Designing a minibinder against a Streptomyces DUF3574 protein

The site on this DUF3574 domain-containing protein from Streptomyces posed a problem of mixed chemistry. Its helices place alanines and aromatic rings among acidic and basic side chains, so a binder had to cover nonpolar surface while accommodating charges of both signs. All structures and binding effects described here were predicted, not measured.

Target sequence: MTPISDDSPRASRGPRRSRLRLAAITLSAALLGAGAPTAYAALTDDARPTTTRTAAPPQKTAEGRPYIETSLLFGTARPNGGPPVTDKEFHAFVDAYVTPRFPAGLTVQDGYGQYRDSHGTIERERSYELILLYPTSQARPNGPKIEQIRAAYMKRFGQESVARIDDSARVDF

Starting 64-residue binder: MDFSKLTTEELRAELQRLAREKGGRIPADAPDEDLEFYAELYLYMMIDDGEVPPGEEKPVRRRA

Predicted complex (target, then binder):
Amino acid sequence: MTPISDDSPRASRGPRRSRLRLAAITLSAALLGAGAPTAYAALTDDARPTTTRTAAPPQKTAEGRPYIETSLLFGTARPNGGPPVTDKEFHAFVDAYVTPRFPAGLTVQDGYGQYRDSHGTIERERSYELILLYPTSQARPNGPKIEQIRAAYMKRFGQESVARIDDSARVDF
Amino acid sequence: MDFSKLTTEELRAELQRLAREKGGRIPADAPDEDLEFYAELYLYMMIDDGEVPPGEEKPVRRRA
Repeated sequence: MTPISDDSPRASRGPRRSRLRLAAITLSAALLGAGAPTAYAALTDDARPTTTRTAAPPQKTAEGRPYIETSLLFGTARPNGGPPVTDKEFHAFVDAYVTPRFPAGLTVQDGYGQYRDSHGTIERERSYELILLYPTSQARPNGPKIEQIRAAYMKRFGQESVARIDDSARVDF
Repeated sequence: MDFSKLTTEELRAELQRLAREKGGRIPADAPDEDLEFYAELYLYMMIDDGEVPPGEEKPVRRRA
């Protein structure tokens, strides 16, 4: 027995602690995403309106035009261990799955998620936010594309969820 | 579509062709070690699009 008894604090001890922390971090990311589905349904609320819900003709207005801002939040910790998702892996995912679906543009920001686990430990994980802006009139055709992006990330990187946040915005380019 | 039989140069060319066809990108200076990852992503996308049967998404982790 070593004097410090495996007190290499950064080194993983038994798998139990590593698994618990990974799982808890993943759950936190999932909790953030749980609210997004409601906005998706509201964005497809085209039942009444209408045939003329095309975006307004390309006339300029002083205050910008109606857009949807969709934010997707991606965690990077893997539930079964292994290295977290890297910048290279995330950017390659964006290049292959997101750009073809949203060629008009996208924004990626990086950050971290943080939460207190059931043992009182603050857990932190790198995360990415993907921001998509599209005219409100395109909400219906874009919904399936966004869901494909979420599903592919969850499957490819073993994530339990990708949070989706939709909001209305006025955007002037 | 069998990426496991391509050399690294052939794989890079094929992936650039697929990126152009699909409207995606692969950095022109992507390191060779990144190409297998891009290949896996494009296979998954083609399966999602119905161009490749789901049972054939074997990883392309073979050496070039």

Each mutant was built from the best design so far, called the parent, and compared with it. Substituted positions always belong to the binder.

The first mutant carried R to K at position 25, in a loop, and Y to L at position 42, in helix 2. The starting design had no reliable placement on the target, so neither old residue had known partners. With these substitutions, the binder likely ranked below the parent. It too lacked a reliable placement, leaving no contacts to explain the drop.

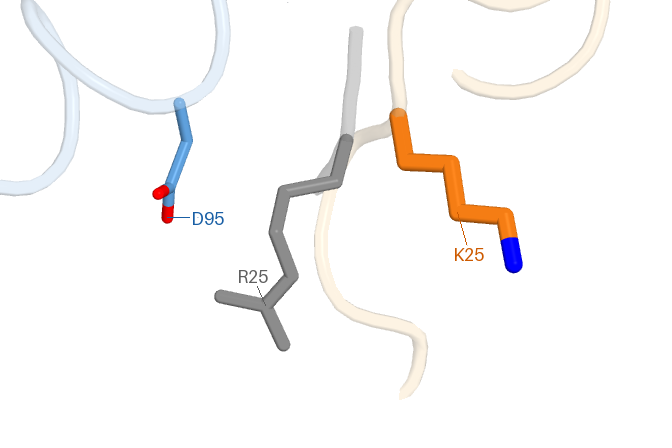
R to K at position 25 with target D95, showing the old side chain in gray, the new one in orange and the target in blue. These views use one predicted model apiece and draw its polar contacts as dashes; some don't hold up in repeat predictions, and the text doesn't count them.

Next came P to K at loop position 31, where the proline likewise had no assignable partner. For binding, the substitution was predicted to be beneficial, and the mutant became the parent. The binder now had a defined placement, although the lysine sat near the like charge of target K88. That contact cannot explain the gain; removing proline may have freed the loop.

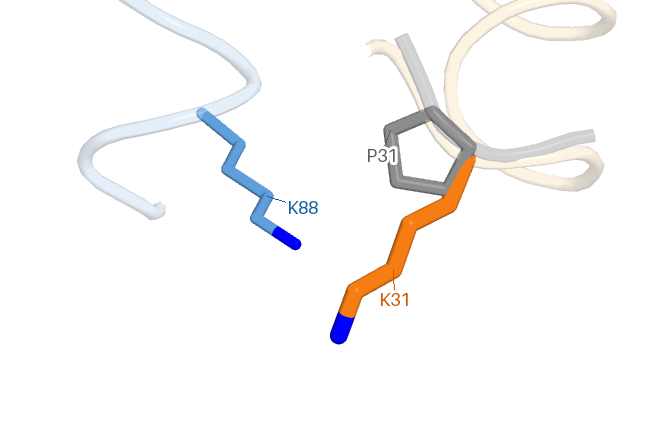
P to K at position 31, with target K88.

The next mutant combined K to D at position 31, Y to L at position 44 and I to V at position 47. K31 had been near target K88, Y44 in helix 2 had packed against target R156 and shared a backbone hydrogen bond with target Y97, and I47 had no lasting contact. The expected effect on affinity was beneficial, and all three were kept. D31 and V47 had no steady partners. Binder L44 and D48 packed against target Y97, and binder K22 against target P100, while binder M45 lost a backbone hydrogen bond with Y97. Relief of charge repulsion plausibly contributed.

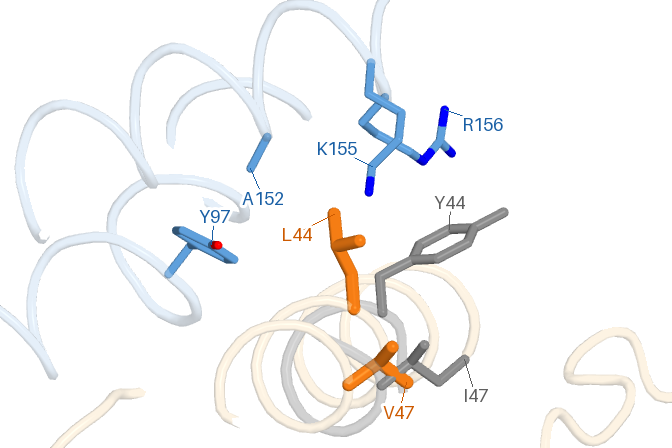
Y to L at position 44 and I to V at position 47, with target Y97, A152, K155 and R156.

In helix 2, L to F at position 41 was paired with Y to Q at position 42. The leucine had rested on target A92 and F93, and the tyrosine on target A96. This binder likely ranked below the parent. F41 additionally reached target R156 and F157, but Q42 only grazed A96, and binder F37 shifted from target A92 and R156 toward K88. Crowding by the new ring or poorer cover of A96 may have outweighed a new salt bridge from binder D31 to target K88.

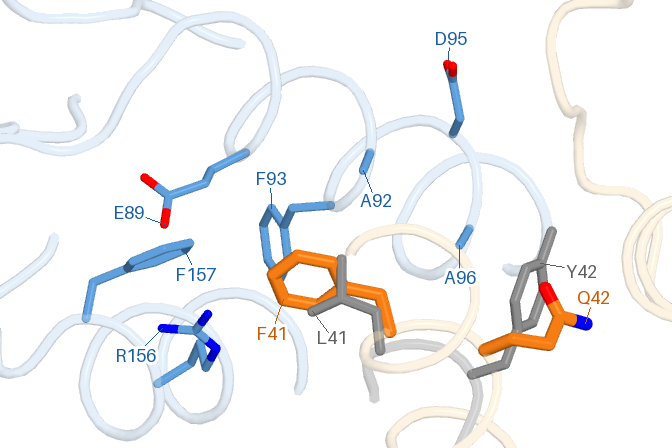
L to F at position 41 and Y to Q at position 42, with target A92, F93, A96, R156 and F157.

Two loop substitutions followed, G to V at position 24 and P to Q at position 27. Both old residues had brushed target D95, and the glycine also T99 and P100. The pair was predicted to be strongly detrimental to binding. No reliable placement remained, perhaps because the loop's shape depended on glycine's flexibility or proline's rigidity.

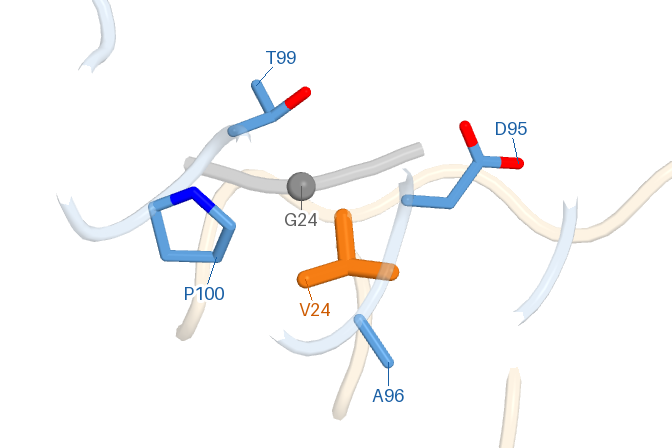
G to V at position 24, with target D95, A96, T99 and P100.

Another mutant carried G to L at position 23, R to Y at position 25, F to E at position 37 and D to E at position 49. G23 had skimmed target T99 and P100, while R25 held target D95 through packing, a salt bridge and a hydrogen bond between backbones. F37 had packed against target E89, A92, R156 and F157, and D49 had paired with target R101. The computed effect on affinity was strongly detrimental, and the binder could no longer be placed with confidence. Losing the arginine's charge and putting an acid near target E89 were both plausible causes.

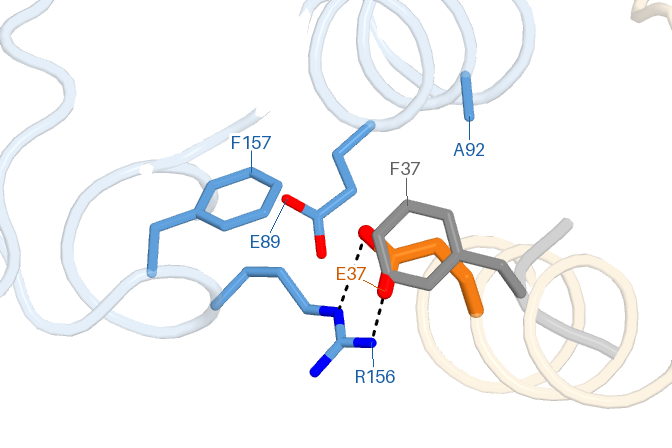
F to E at position 37, with target E89, A92, R156 and F157.

D to E at position 34 was tried with M to F at position 45, both in helix 2. The aspartate had formed a salt bridge with target K88, and the methionine had packed against target Y97. With these changes, the binder likely ranked above the parent, which it replaced. F45 spread across target Y97, P100 and R101, while E34 only grazed K88 and binder D49 lost its bridge to R101. Broader packing may have compensated, but neither substitution was tested alone.

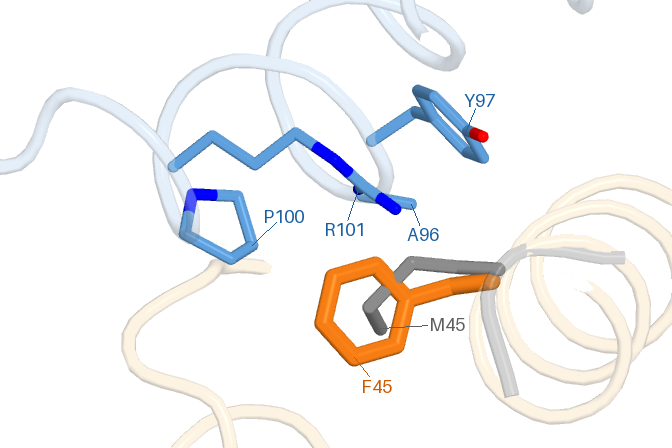
M to F at position 45, with target A96, Y97, P100 and R101.

L to M at position 41 changed only the leucine lying on target A92 and F93. For binding, it was predicted to be beneficial and was carried forward. Methionine kept both contacts and reached target R156, as binder F37 withdrew from target A92, R156 and F157. Binder D31 and E33 gained salt bridges to target K88, and binder E34 packed against it. Phenylalanine had also reached R156 from here, so methionine's flexibility may have mattered more than its reach.

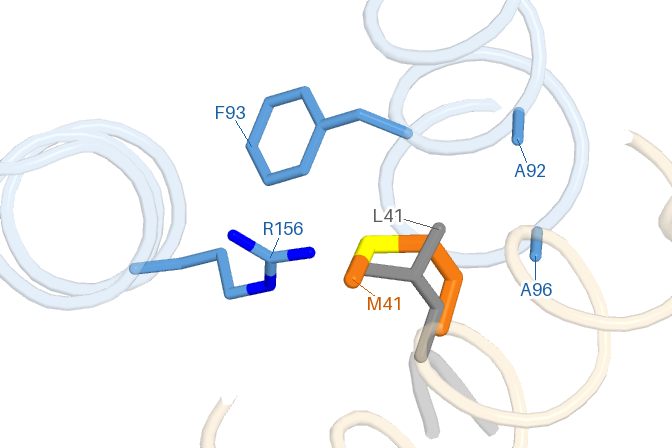
L to M at position 41, with target A92, F93, A96 and R156.

Q to R at position 16, in helix 1, and E to T at loop position 56 replaced residues with no lasting target contact. No effect on affinity was expected, and the parent was retained. The new residues also stayed clear of the target.

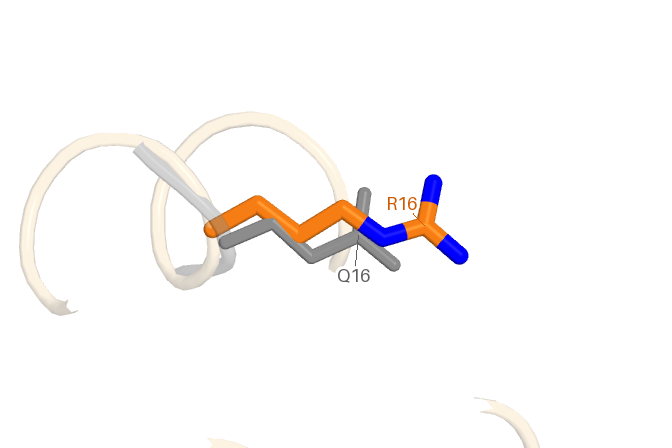
Q to R at position 16, with no target residue close enough to draw.

The following mutant had F to L at position 37, Y to Q at position 38, R to H at position 62 and A to I at position 64. F37 had packed against target K88 and E89, and Y38 against target A92 and D95, with a hydrogen bond to D95. The other two had no steady partners. This binder likely ranked below the parent. L37 preserved its contacts, and H62 and I64 made none. Q38 kept the hydrogen bond and the A92 contact but no longer packed against D95, suggesting that the tyrosine ring mattered.

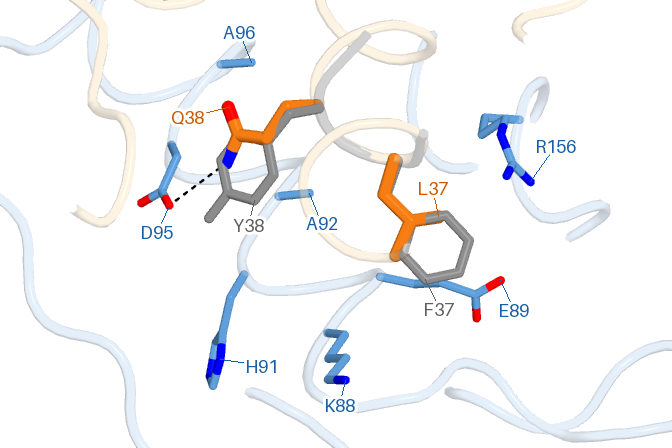
Y to Q at position 38 and F to L at position 37, with target K88, E89, A92 and D95.

T to D at position 8, I to F at position 26, M to L at position 46 and P to N at position 59 all altered residues without steady target contacts. Together they were predicted to benefit binding, and all were kept. The replacements made no steady contacts either, so the interface did not explain the gain.

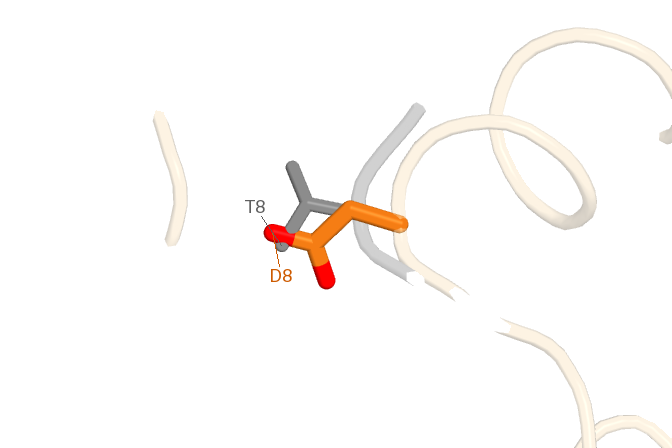
T to D at position 8, with no target residue close enough to draw.

Y to W at position 38, Y to F at position 42 and D to S at position 48 were then combined. Y38 had engaged target A92 and D95, and Y42 target A96. D48 had packed against and hydrogen-bonded to target Y97, and shared a backbone hydrogen bond with target Q148. The expected effect on affinity was strongly detrimental. No dependable placement was found, possibly because hydrogen bonds were disrupted at both ends of the interface.

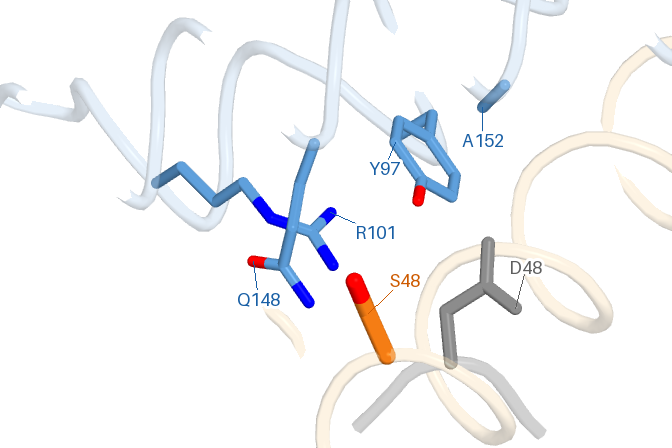
D to S at position 48, with the mutant laid onto the parent's pose beside target Y97, R101, Q148 and A152.

Next were G to A at position 24, E to D at position 33 and E to R at position 40. The glycine had brushed target D95, T99 and P100, and the glutamates had formed salt bridges with target K88 and R156, respectively. This binder likely ranked far below the parent. A24 packed against P100, but the shorter D33 hardly reached K88, R40 lay against the like-charged R156, and binder D48 lost its bond with target Q148. Trading two salt bridges for a repulsion probably accounted for much of the loss.

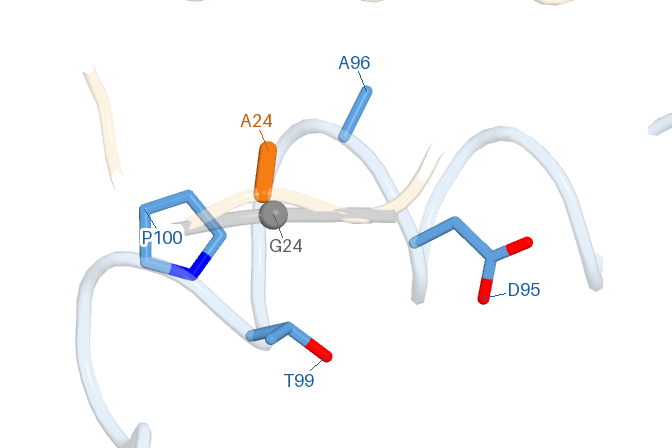
G to A at position 24, with target D95, A96, T99 and P100.

G to S at position 23 and G to T at position 24 accompanied F to Y at position 45. Both glycines had skimmed target T99 and P100, with G24 also near D95, and F45 had covered target Y97, P100 and R101. The set was predicted to be detrimental to binding. Y45 kept the same partners and S23 grazed T99. T24 packed against T99 and P100 and hydrogen-bonded to the D95 backbone, but binder R25 lost its own backbone bond there. A side chain at position 24 may have distorted the loop.

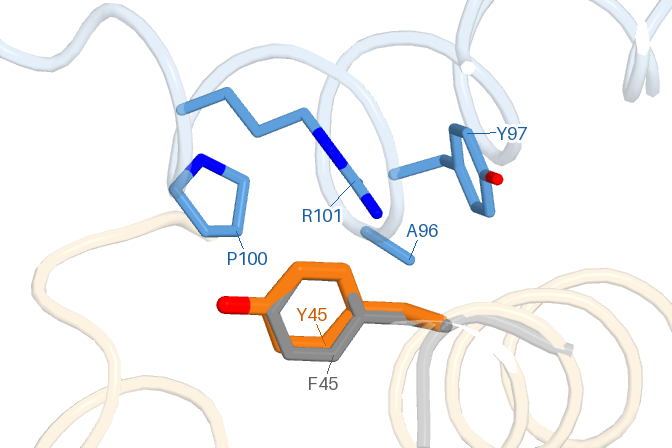
F to Y at position 45, with target A96, Y97, P100 and R101.

F to G at position 45 removed the ring covering target Y97, P100 and R101. No effect on affinity was expected, and the parent stayed. Glycine only brushed Y97 and R101, but binder K22 settled against P100 and binder D49 regained its bridge to R101. These contacts apparently made up for the ring.

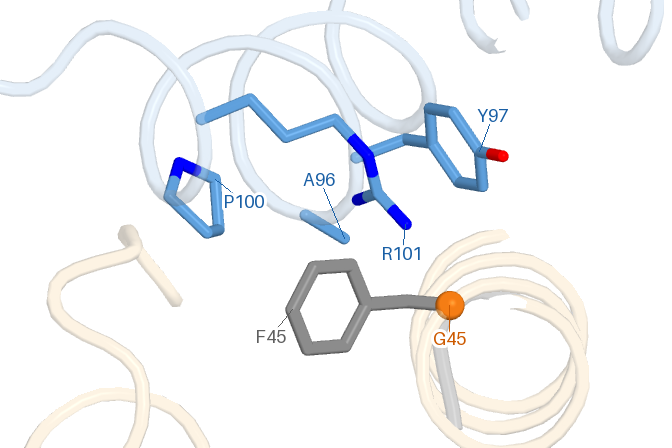
F to G at position 45, with target A96, Y97, P100 and R101.

F to L at position 37 and E to T at position 56 were then tried as a pair. F37 had rested on target K88 and E89, and E56 had no steady partner. This binder likely ranked above the parent and replaced it. L37 kept both contacts and T56 made none, leaving the gain unexplained. The result did suggest that L37 was not behind the earlier loss alongside Q38.

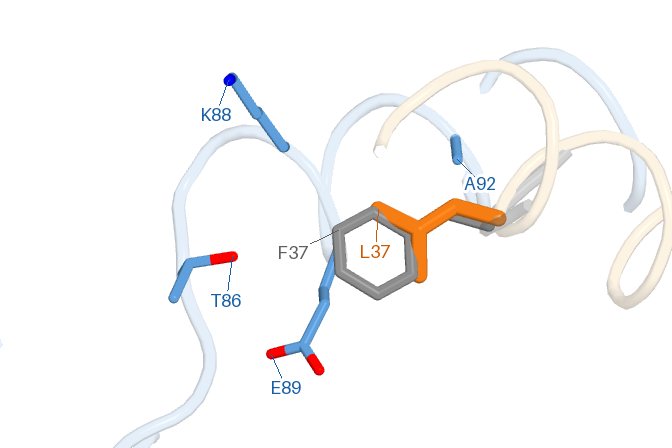
F to L at position 37, with target T86, K88, E89 and A92.

Y to K at position 38, E to A at position 40 and L to I at position 44 changed residues that had engaged target A92 and D95, target R156, and target Y97, respectively. The combination was predicted to be strongly detrimental to binding. K38 kept its packing and formed a salt bridge with D95, I44 stayed on Y97, and binder D49 paired with target R101. However, A40 lost R156, and binder E34 left target K88 to sit near the like-charged D95. Those electrostatic costs probably outweighed the new bridges.

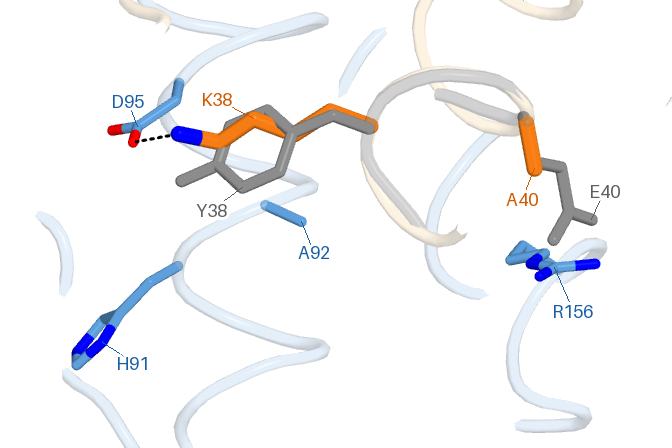
Y to K at position 38 and E to A at position 40, with target H91, A92, D95 and R156.

The best design was the mutant that introduced L37 and T56 together. It was predicted to bind far better than the start, with a confidently modelled interface.

Final sequence: MDFSKLTDEELRAELQRLAREKGGRFPADADDEELELYAEMYLLFLVDDGEVPPGTEKNVRRRA

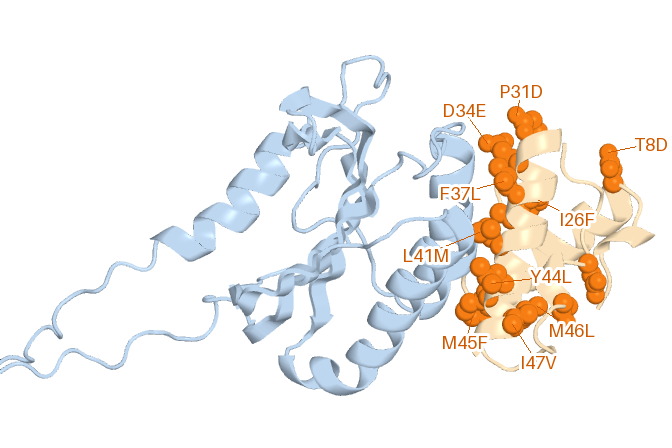
The final complex, with the target in pale blue, the binder in pale orange and side chains that differ from the start as orange spheres.

Overall, the predictions favored a binder helix with a nonpolar center and charge-matched edges. Flexible M41 covered target A92, F93 and R156, Y42 covered target A96, and L44 lay on target Y97, while leucine sufficed at position 37. The ring of binder F45 was dispensable. Acidic binder residues met the target's basic ones, with D31, E33 and E34 around K88 and E40 at R156. Target D95 was held by binder R25 and Y38, and binder D48 hydrogen-bonded with target Y97 and Q148.

The predictions argued against replacing binder G24, R25, Y38, Y42 or D48, shortening E33, or removing or reversing the charge of E40. Each of those changes was made alongside others, so its individual cost remained uncertain.